The starting design was an 85-residue minibinder with no reliable pose on its target, a catalase core domain-containing protein from Penicillium. All structures and binding outcomes here were predicted by computer, not measured.

Target sequence: MQGTVSIHQGPYESIPENASPGLRFLTRFLPAMDSVNPTQDPVDSFFKSNASIIIGSNPSKPVQPATHYESQSRFLSHFHRHIHMAWDMDLTNTNLNTVDSNTTGESQHPLDRPEADAQNPYPLIRYSVMFEATSEAIFKDDPDQFPVKTREFNVLELEGTSDADLRIIQMRIFFDTKPIQARAASLTKSSAYGESQRETQAD

Starting design: SSSIIENLDDIIEVLEEFLDERRDLIKVIRRLIKELGDNPEIVEILEDFLEDATDQFKEQKPFLKPYIKALRKRNKNGDLKIIIS

This is the structural model for those sequences.
């Protein structure tokens, strides 16, 4: 069987228990990632040790998962991703030469992964998971508790030795940063106190 | 967002529409800068928006195009099994 694509249309809370492993991963990962409480689920456990998050507004500066989550939980009182559609692609044992083969130099695209090393005979299970969502964010220091809504696309590259052991090796987030930036600037201008608050509020 | 996804072409269409929406956003911002060019404070804000939108599109398009191509190739070859839930 060549790579299976599984599609879910609806929020991540409604992904069925018998969904494909990539979609099932979202049901565990996104509640943890959407949490703004730094003492709850350890978000790091969903990532491989060298995994990175690449954010569209800073594509040249990959972010460590713990750093990204800490920033979110420091400033937000609420965060939730409402998924409109998600799908995964089973890439296990698939020749991933899906880009033009004449690309020279260092291609770092997840689909250009080399085949399994002959000295490592246990091939890893691979999924690419993609979802479109509207995220809702509320700043802690916003007196109106105004929900800032932003459209985003996310791509997760998953790897593991079994379906239960899948971890993220790369997460890429594409979203419009302007609604978040505009609200943050508005809150800072309305309070000379806001800069002091950010320096003194440790998570 | 209201469309029912029934096959791989629908997924490809969603990805292409996402890219088109981002390109259209860039065009709108450029138009606004042209129309409001006499107000330097507004132009500065819009130029920041344009830079961010352009930087994101420069990453989104080359990153998503290989996935679109892979999906089309597998769909064309009949090698792909779709499961909708």
């Amino acid at each position: 069987m060549q790579g299976t694509v599984s599609i879910h249309q609806g929020p991540y809370e409604s992904i069925p228990e018998n969904a494909s492993p990539g979609l099932r991963f979202l049901t565990r990962f996104l509640p943890a990632m959407d949490s703004v409480n730094p003492t709850q689920d350890p978000v790091d456990s969903f990532f491989k040790s060298n995994a990175s998050i690449i954010i569209g507004s800073n594509p040249s500066k990959p972010v460590q998962p713990a750093t990204h989550y800490e920033s979110q939980s420091r400033f937000l009182s609420h965060f939730h991703r409402h998924i409109h559609m998600a799908w995964d692609m089973d890439l296990t044992n698939t020749n991933l030469n899906t880009v033009d083969s004449n690309t020279t130099g260092e291609s770092q695209h997840p689909l250009d992964r080399p085949e399994a090393d002959a000295q490592n005979p246990y091939p890893l299970i691979r999924y690419s998971v993609m979802f479109e969502a509207t995220s809702e964010a509320i700043f802690k220091d916003d007196p109106d508790q105004f929900p800032v809504k932003t459209r985003e696309f996310n791509v997760l590259e998953l790897e593991g030795t079994s379906d239960a052991d899948l971890r993220i090796i790369q997460m890429r987030i594409f979203f419009d940063t302007k609604p978040i930036q505009a609200r943050a600037a508005s809150l800072t201008k309305s309070s000379a106190y806001g800069e002091s608050q950010r320096e003194t509020q440790a998570d | 967002s209201s469309s029912i996804i029934e096959n791989l072409d629908d997924i490809i269409e969603v990805l292409e529409e996402f890219l088109d929406e981002r390109r259209d956003l860039i065009k709108v911002i450029r138009r606004l800068i042209k129309e409001l060019g006499d107000n330097p404070e507004i132009v500065e804000i819009l130029e920041d928006f344009l830079e961010d939108a352009t930087d994101q599109f420069k990453e989104q398009k080359p990153f998503l195009k290989p996935y679109i191509k892979a999906l089309r190739k597998r769909n064309k070859n009949g090698d792909l099994k779709i499961i909708i839930s």

Each step mutated the baseline, the best design so far. Residues are the binder's unless assigned to the target.

## Step 1

V14L + A70K changed one residue in each helix, neither with assignable contacts. In silico, the pair lowered affinity and was dropped. There was still no dependable pose to explain why.

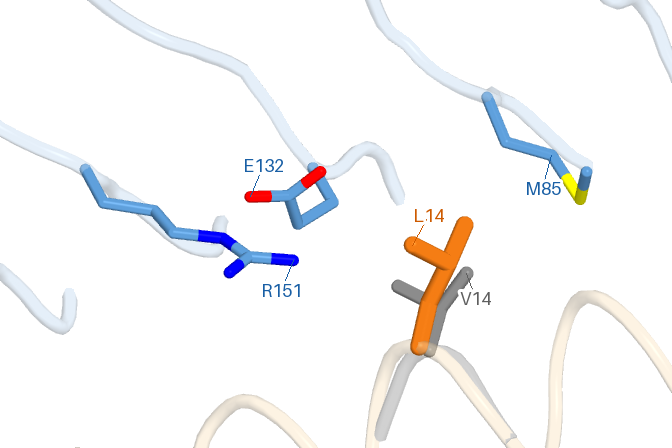
V14L near target M85, E132 and R151, with the old binder laid onto the new pose (old side chain gray, new orange, target blue). The close-ups each come from a single predicted structure, whose polar contacts are dashed; only those that persist from model to model count as bonds in the text.

## Step 2

I4V + L80D altered two loop residues, also without defined partners. With both introduced, predicted affinity rose sharply, setting a new baseline. A pose emerged in which V4 grazed target Q9, while D80 lay against target G3 and V5 and hydrogen-bonded to that glycine's backbone. This bond may have anchored the binder, though neither mutation was tested alone.

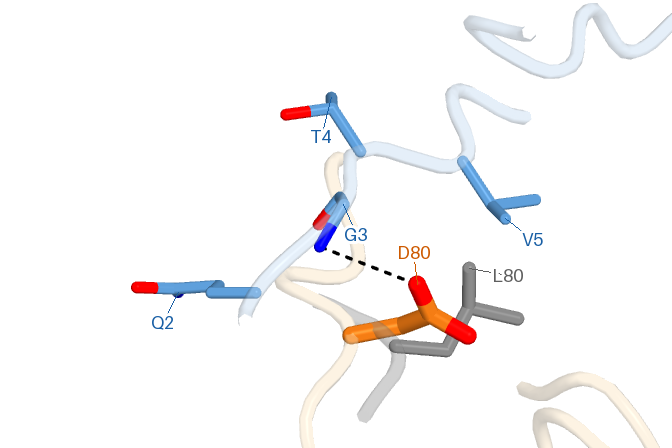
L80D beside target Q2 through V5.

## Step 3

D52S + D80F + K81P changed D52, which brushed target S57, along with D80 and K81, whose backbone paired with target G3 and V5. Predicted affinity diminished greatly versus the baseline, and the pose became uncertain. Phenylalanine's side chain cannot replace aspartate's hydrogen bond and proline lacks a backbone NH, so either could have loosened the pairing.

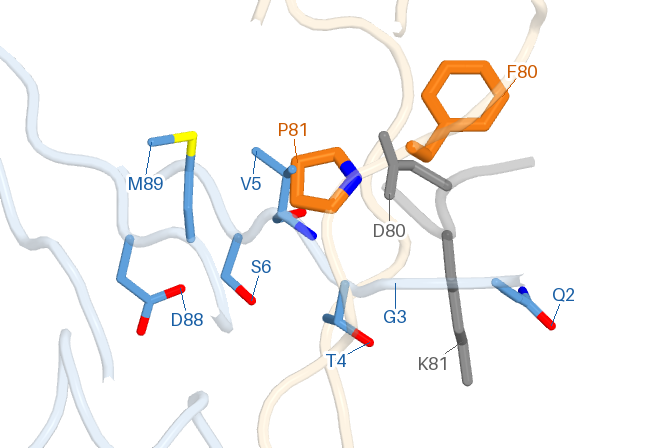
D80F + K81P laid onto the earlier pose, near target G3 and V5.

## Step 4

In N7G + Q56T + Q60L, the old residues respectively grazed target I7 and rested on target S57 and F174. The trio was predicted to strengthen binding and became the baseline. T56 hydrogen-bonded to target D176, and L60 offered target F174 a plausibly better, nonpolar partner. F18 gained contact with target R151 and E152, although E59 lost its salt bridge to target R172.

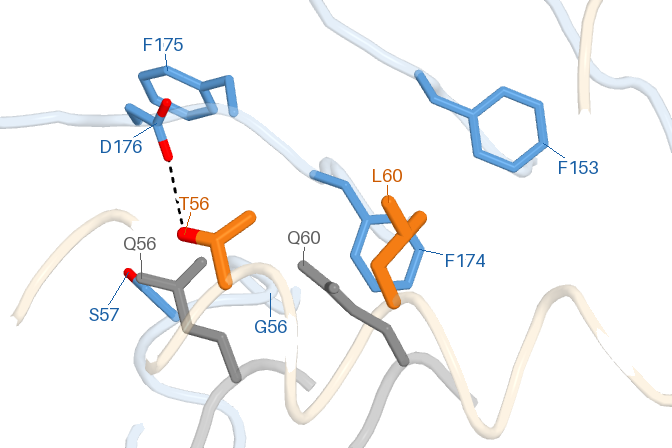
Q56T + Q60L near target S57, F174 and D176.

## Step 5

D52S + D80F removed two aspartates: D52, now hydrogen-bonded to target T177 and K178, and D80, bonded to target G3. In silico, this lowered affinity steeply and left no trustworthy pose. Such a loss evidently did not require step 3's proline.

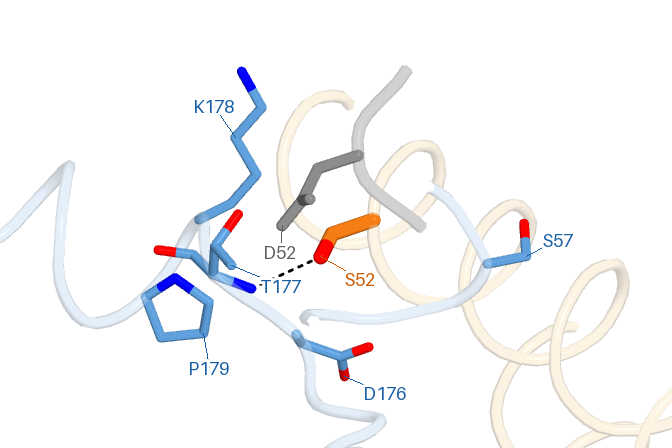
D52S near target D176, T177 and K178.

## Step 6

L8F + F49Y + S85R enlarged L8, on target V5; F49, on target K178 and A182; and S85, hydrogen-bonded along target I7 to Q9. With these introduced, predicted affinity fell heavily. No clear pose remained, so crowding was only a guess.

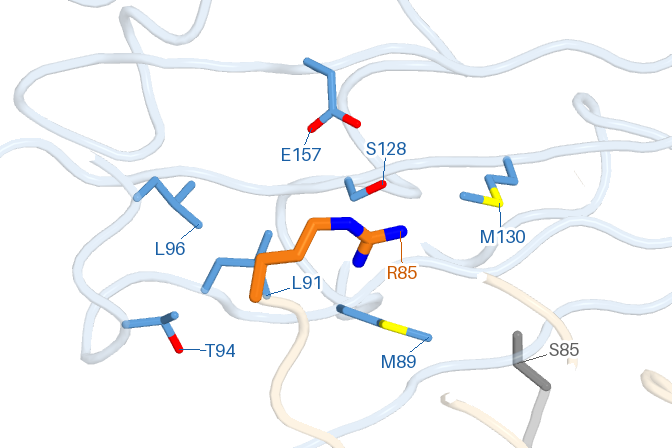
S85R laid onto the earlier pose, with target M89, L91 and M130.

## Step 7

R22F + E59A + Y67E replaced R22, salt-bridged to target D176; E59, against target G56 and P59; and Y67, which hydrogen-bonded to target W87 and covered target M89 and M130. Computed affinity was greatly diminished. F22 still met target D176, without the charge pairing, and E67 only skimmed target M130. A carboxylate probably suited that greasy patch poorly.

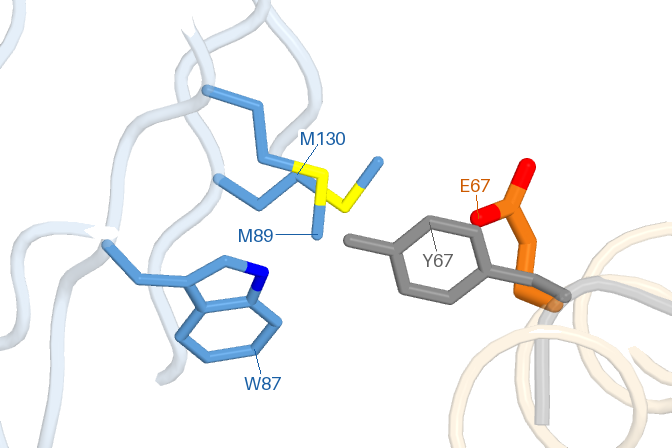
Y67E near target W87, M89 and M130.

## Step 8

D79F + D80F changed the loop aspartates touching target Q2, G3 and V5. The pair was predicted to weaken binding severely. F79 reached target T94 and made a backbone bond to target G3, while F80 only packed. The new contacts apparently could not replace what the aspartates supplied.

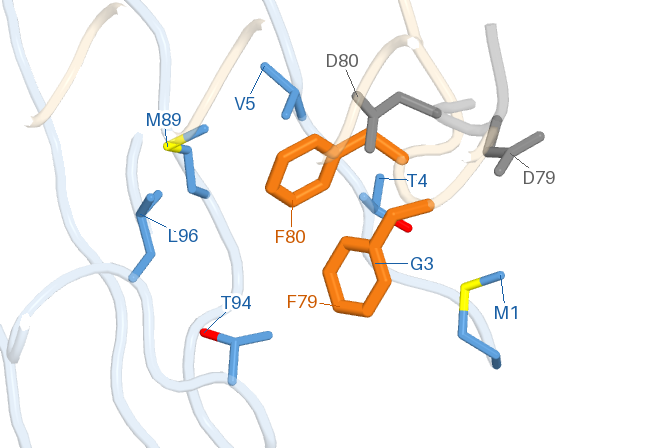
D79F + D80F near target G3, V5 and T94.

## Step 9

D52S + E59A + S85V changed D52, close to the like-charged target D176; E59, on target G56; and S85, bonded to target H8. In silico, affinity rose, and all three were carried forward. S52 hydrogen-bonded to target D176, plausibly relieving repulsion. A59 fitted against target G56 and S57, and V85 against target H8 and P16. D52S's presence here made D80F the likelier culprit in step 5.

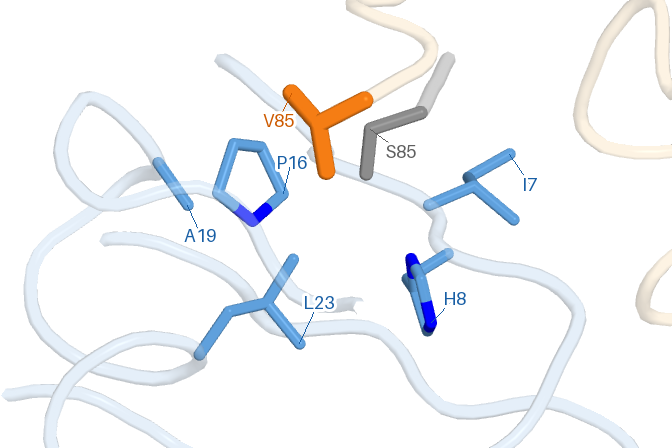
S85V near target I7, H8 and P16.

## Step 10

F63R + N77Y + I83N replaced F63, nestled among target F153, V155 and F174; N77, without a steady partner; and I83, lying across target T4 and S6. With these introduced, predicted affinity plunged and the pose became unreliable. Losing two hydrophobic contact residues was the likely cause.

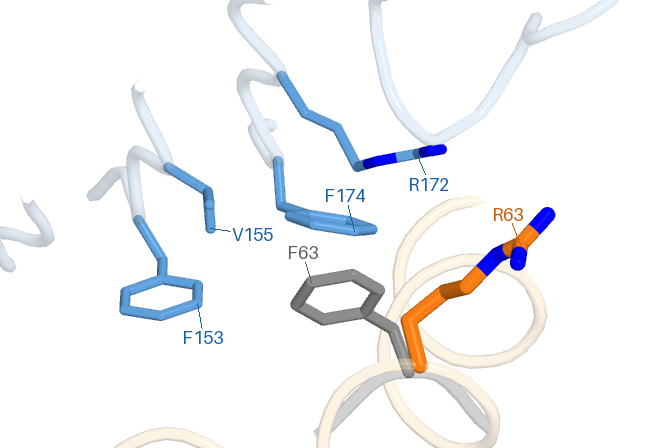
F63R laid onto the earlier pose, near target F153, V155 and F174.

## Step 11

E21R + D79F + D80F combined step 8's loop mutations with reversal of E21, the salt-bridge partner of target R151. Modelled affinity ended far below the baseline, with no credible pose. Charge repulsion may have compounded the loop changes.

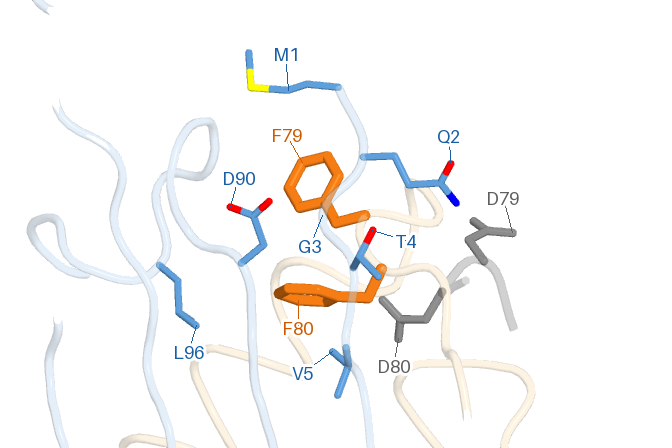
D79F + D80F near target Q2, G3 and V5.

## Step 12

D80F + K81P + I83K altered the stretch bonded to target G3, V5 and I7. It was predicted to weaken binding greatly. Neither F80 nor P81 hydrogen-bonded to target G3, and K83 kept its backbone pairing but lost side-chain contact with target T4 and S6, suggesting a less secure strand.

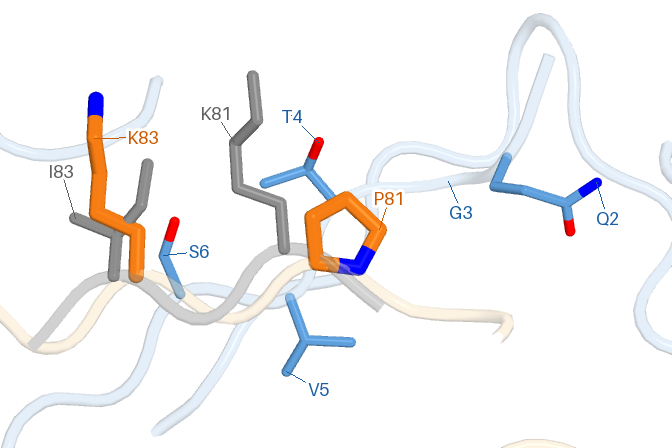
K81P + I83K along target Q2 through S6.

## Step 13

D80Y + K81L + I82W changed both residues bonded to target G3, plus I82, on target V5. In silico, affinity dropped sharply. L81 preserved the backbone pairing, but Y80 lacked aspartate's bond and L8 left target V5. The bulky rings may have displaced neighbouring contacts.

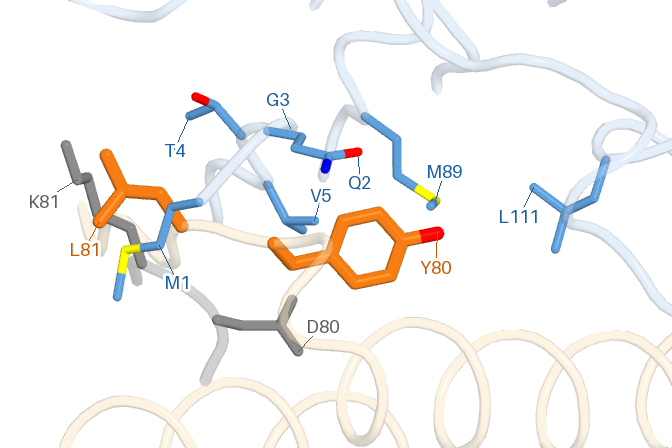
D80Y + K81L near target G3, V5 and M89.

## Step 14

R74L + D79H + D80F replaced the loop aspartates at target Q2 and G3, and R74, which lightly touched the same area. With these introduced, computed affinity fell steeply. H79 made a backbone bond to target G3, but as in step 8, this seemed a poor substitute for D80's.

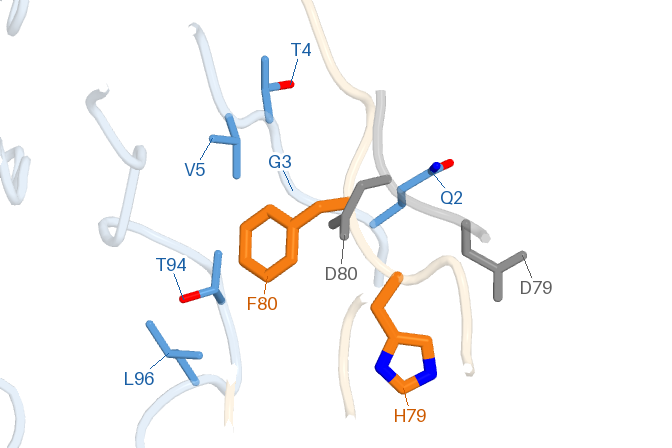
D79H + D80F near target G3, T4 and V5.

## Step 15

E21R + D80F revisited the partners of target R151 and G3, sparing D79. Predicted affinity was again far below the baseline. R21 faced target R151 with like charge, and F80 exchanged the bond to target G3 for a backbone bond to target Q2. Both could have contributed.

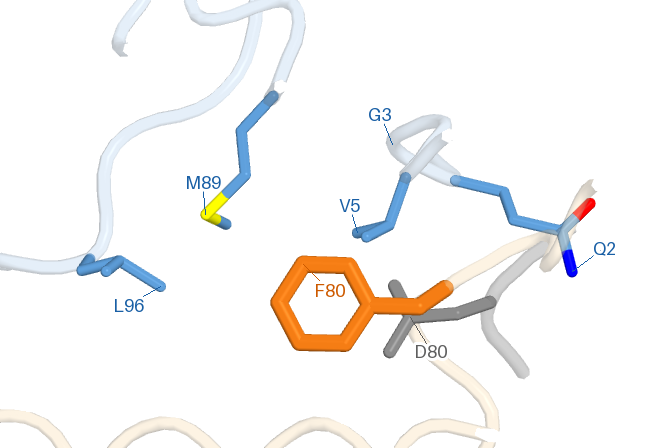
D80F near target Q2, G3 and V5.

## Step 16

I11V + E21M + L60A trimmed I11, on target I7 and W87, and L60, on target F174, while neutralizing the partner of target R151. The set was predicted to weaken binding substantially. Each position kept its neighbours, so thinner packing and the missing salt bridge were plausible causes.

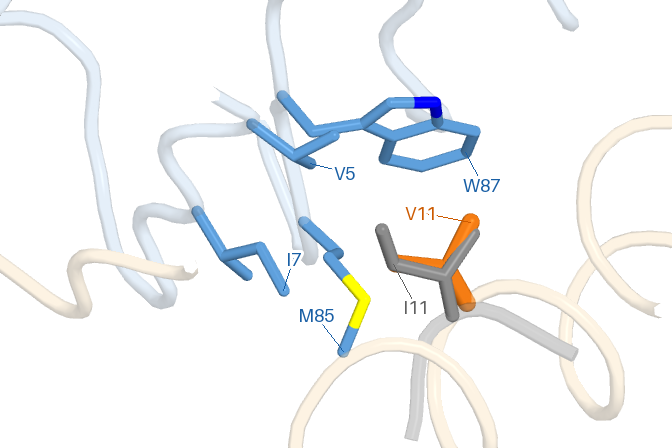
I11V near target I7, M85 and W87.

## Step 17

I11L + R74Y + D80E changed I11, against target I7 and W87; R74, skimming target M89; and D80, bonded to target G3. In silico, affinity dropped greatly, leaving no convincing pose. Two mutations were conservative, so exact shape or reach may matter, though the tyrosine could equally have been responsible.

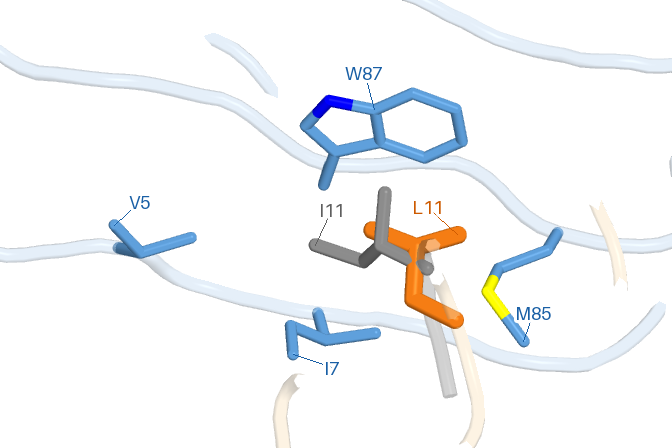
I11L laid onto the earlier pose, near target I7 and W87.

## Step 18

S3P + R74I + N77P changed S3, grazing target Q9; R74, grazing target Q2 and M89; and the uncontacted N77. With these introduced, predicted affinity fell sharply. None held a steady contact, and the binder shifted, separating L8 from target V5 and T56 from target D176. Proline may have distorted helix 2.

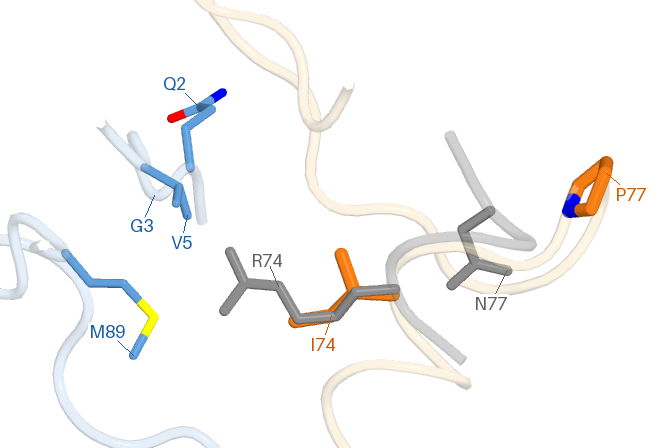
R74I + N77P near target Q2, G3, V5 and M89.

## What the target wants

Step 9 gave the best design, predicted to bind far better than the start. It carried I4V + N7G + D52S + Q56T + E59A + Q60L + L80D + S85V.

Final design: SSSVIEGLDDIIEVLEEFLDERRDLIKVIRRLIKELGDNPEIVEILEDFLESATDTFKALKPFLKPYIKALRKRNKNGDDKIIIV

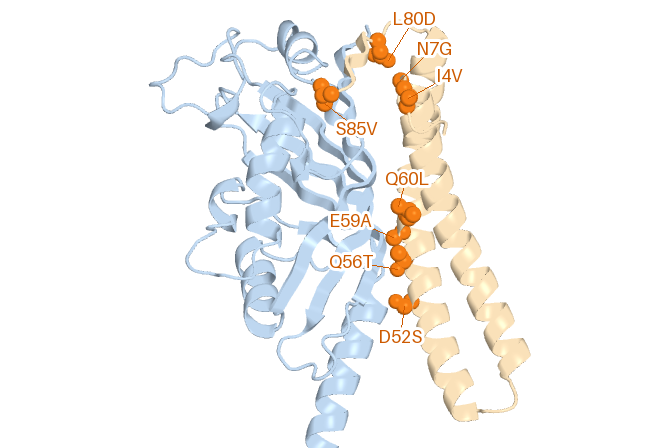
The final complex, with target pale blue, binder pale orange and mutated side chains as orange spheres.

The predictions favored a strand, K81 through V85, pairing its backbone with target G3, V5 and I7, with branched hydrophobic side chains at 82 to 85. Just before it, they favored aspartate at 80: every design with leucine, phenylalanine, tyrosine or glutamate there fared much worse, although mutations always came in groups.

On the helices, they favored nonpolar I11, L15, F18, L60 and F63 over the target's W87, F153 and F174 surface, with Y67 bonding to target W87 and F49 against target K178 and A182. The preferred polar partners were acidic E21 for target R151, and small, neutral S52 and T56 for target D176. They argued against charges on the hydrophobic face, like charges facing each other, and prolines or bulky rings in or just before the strand.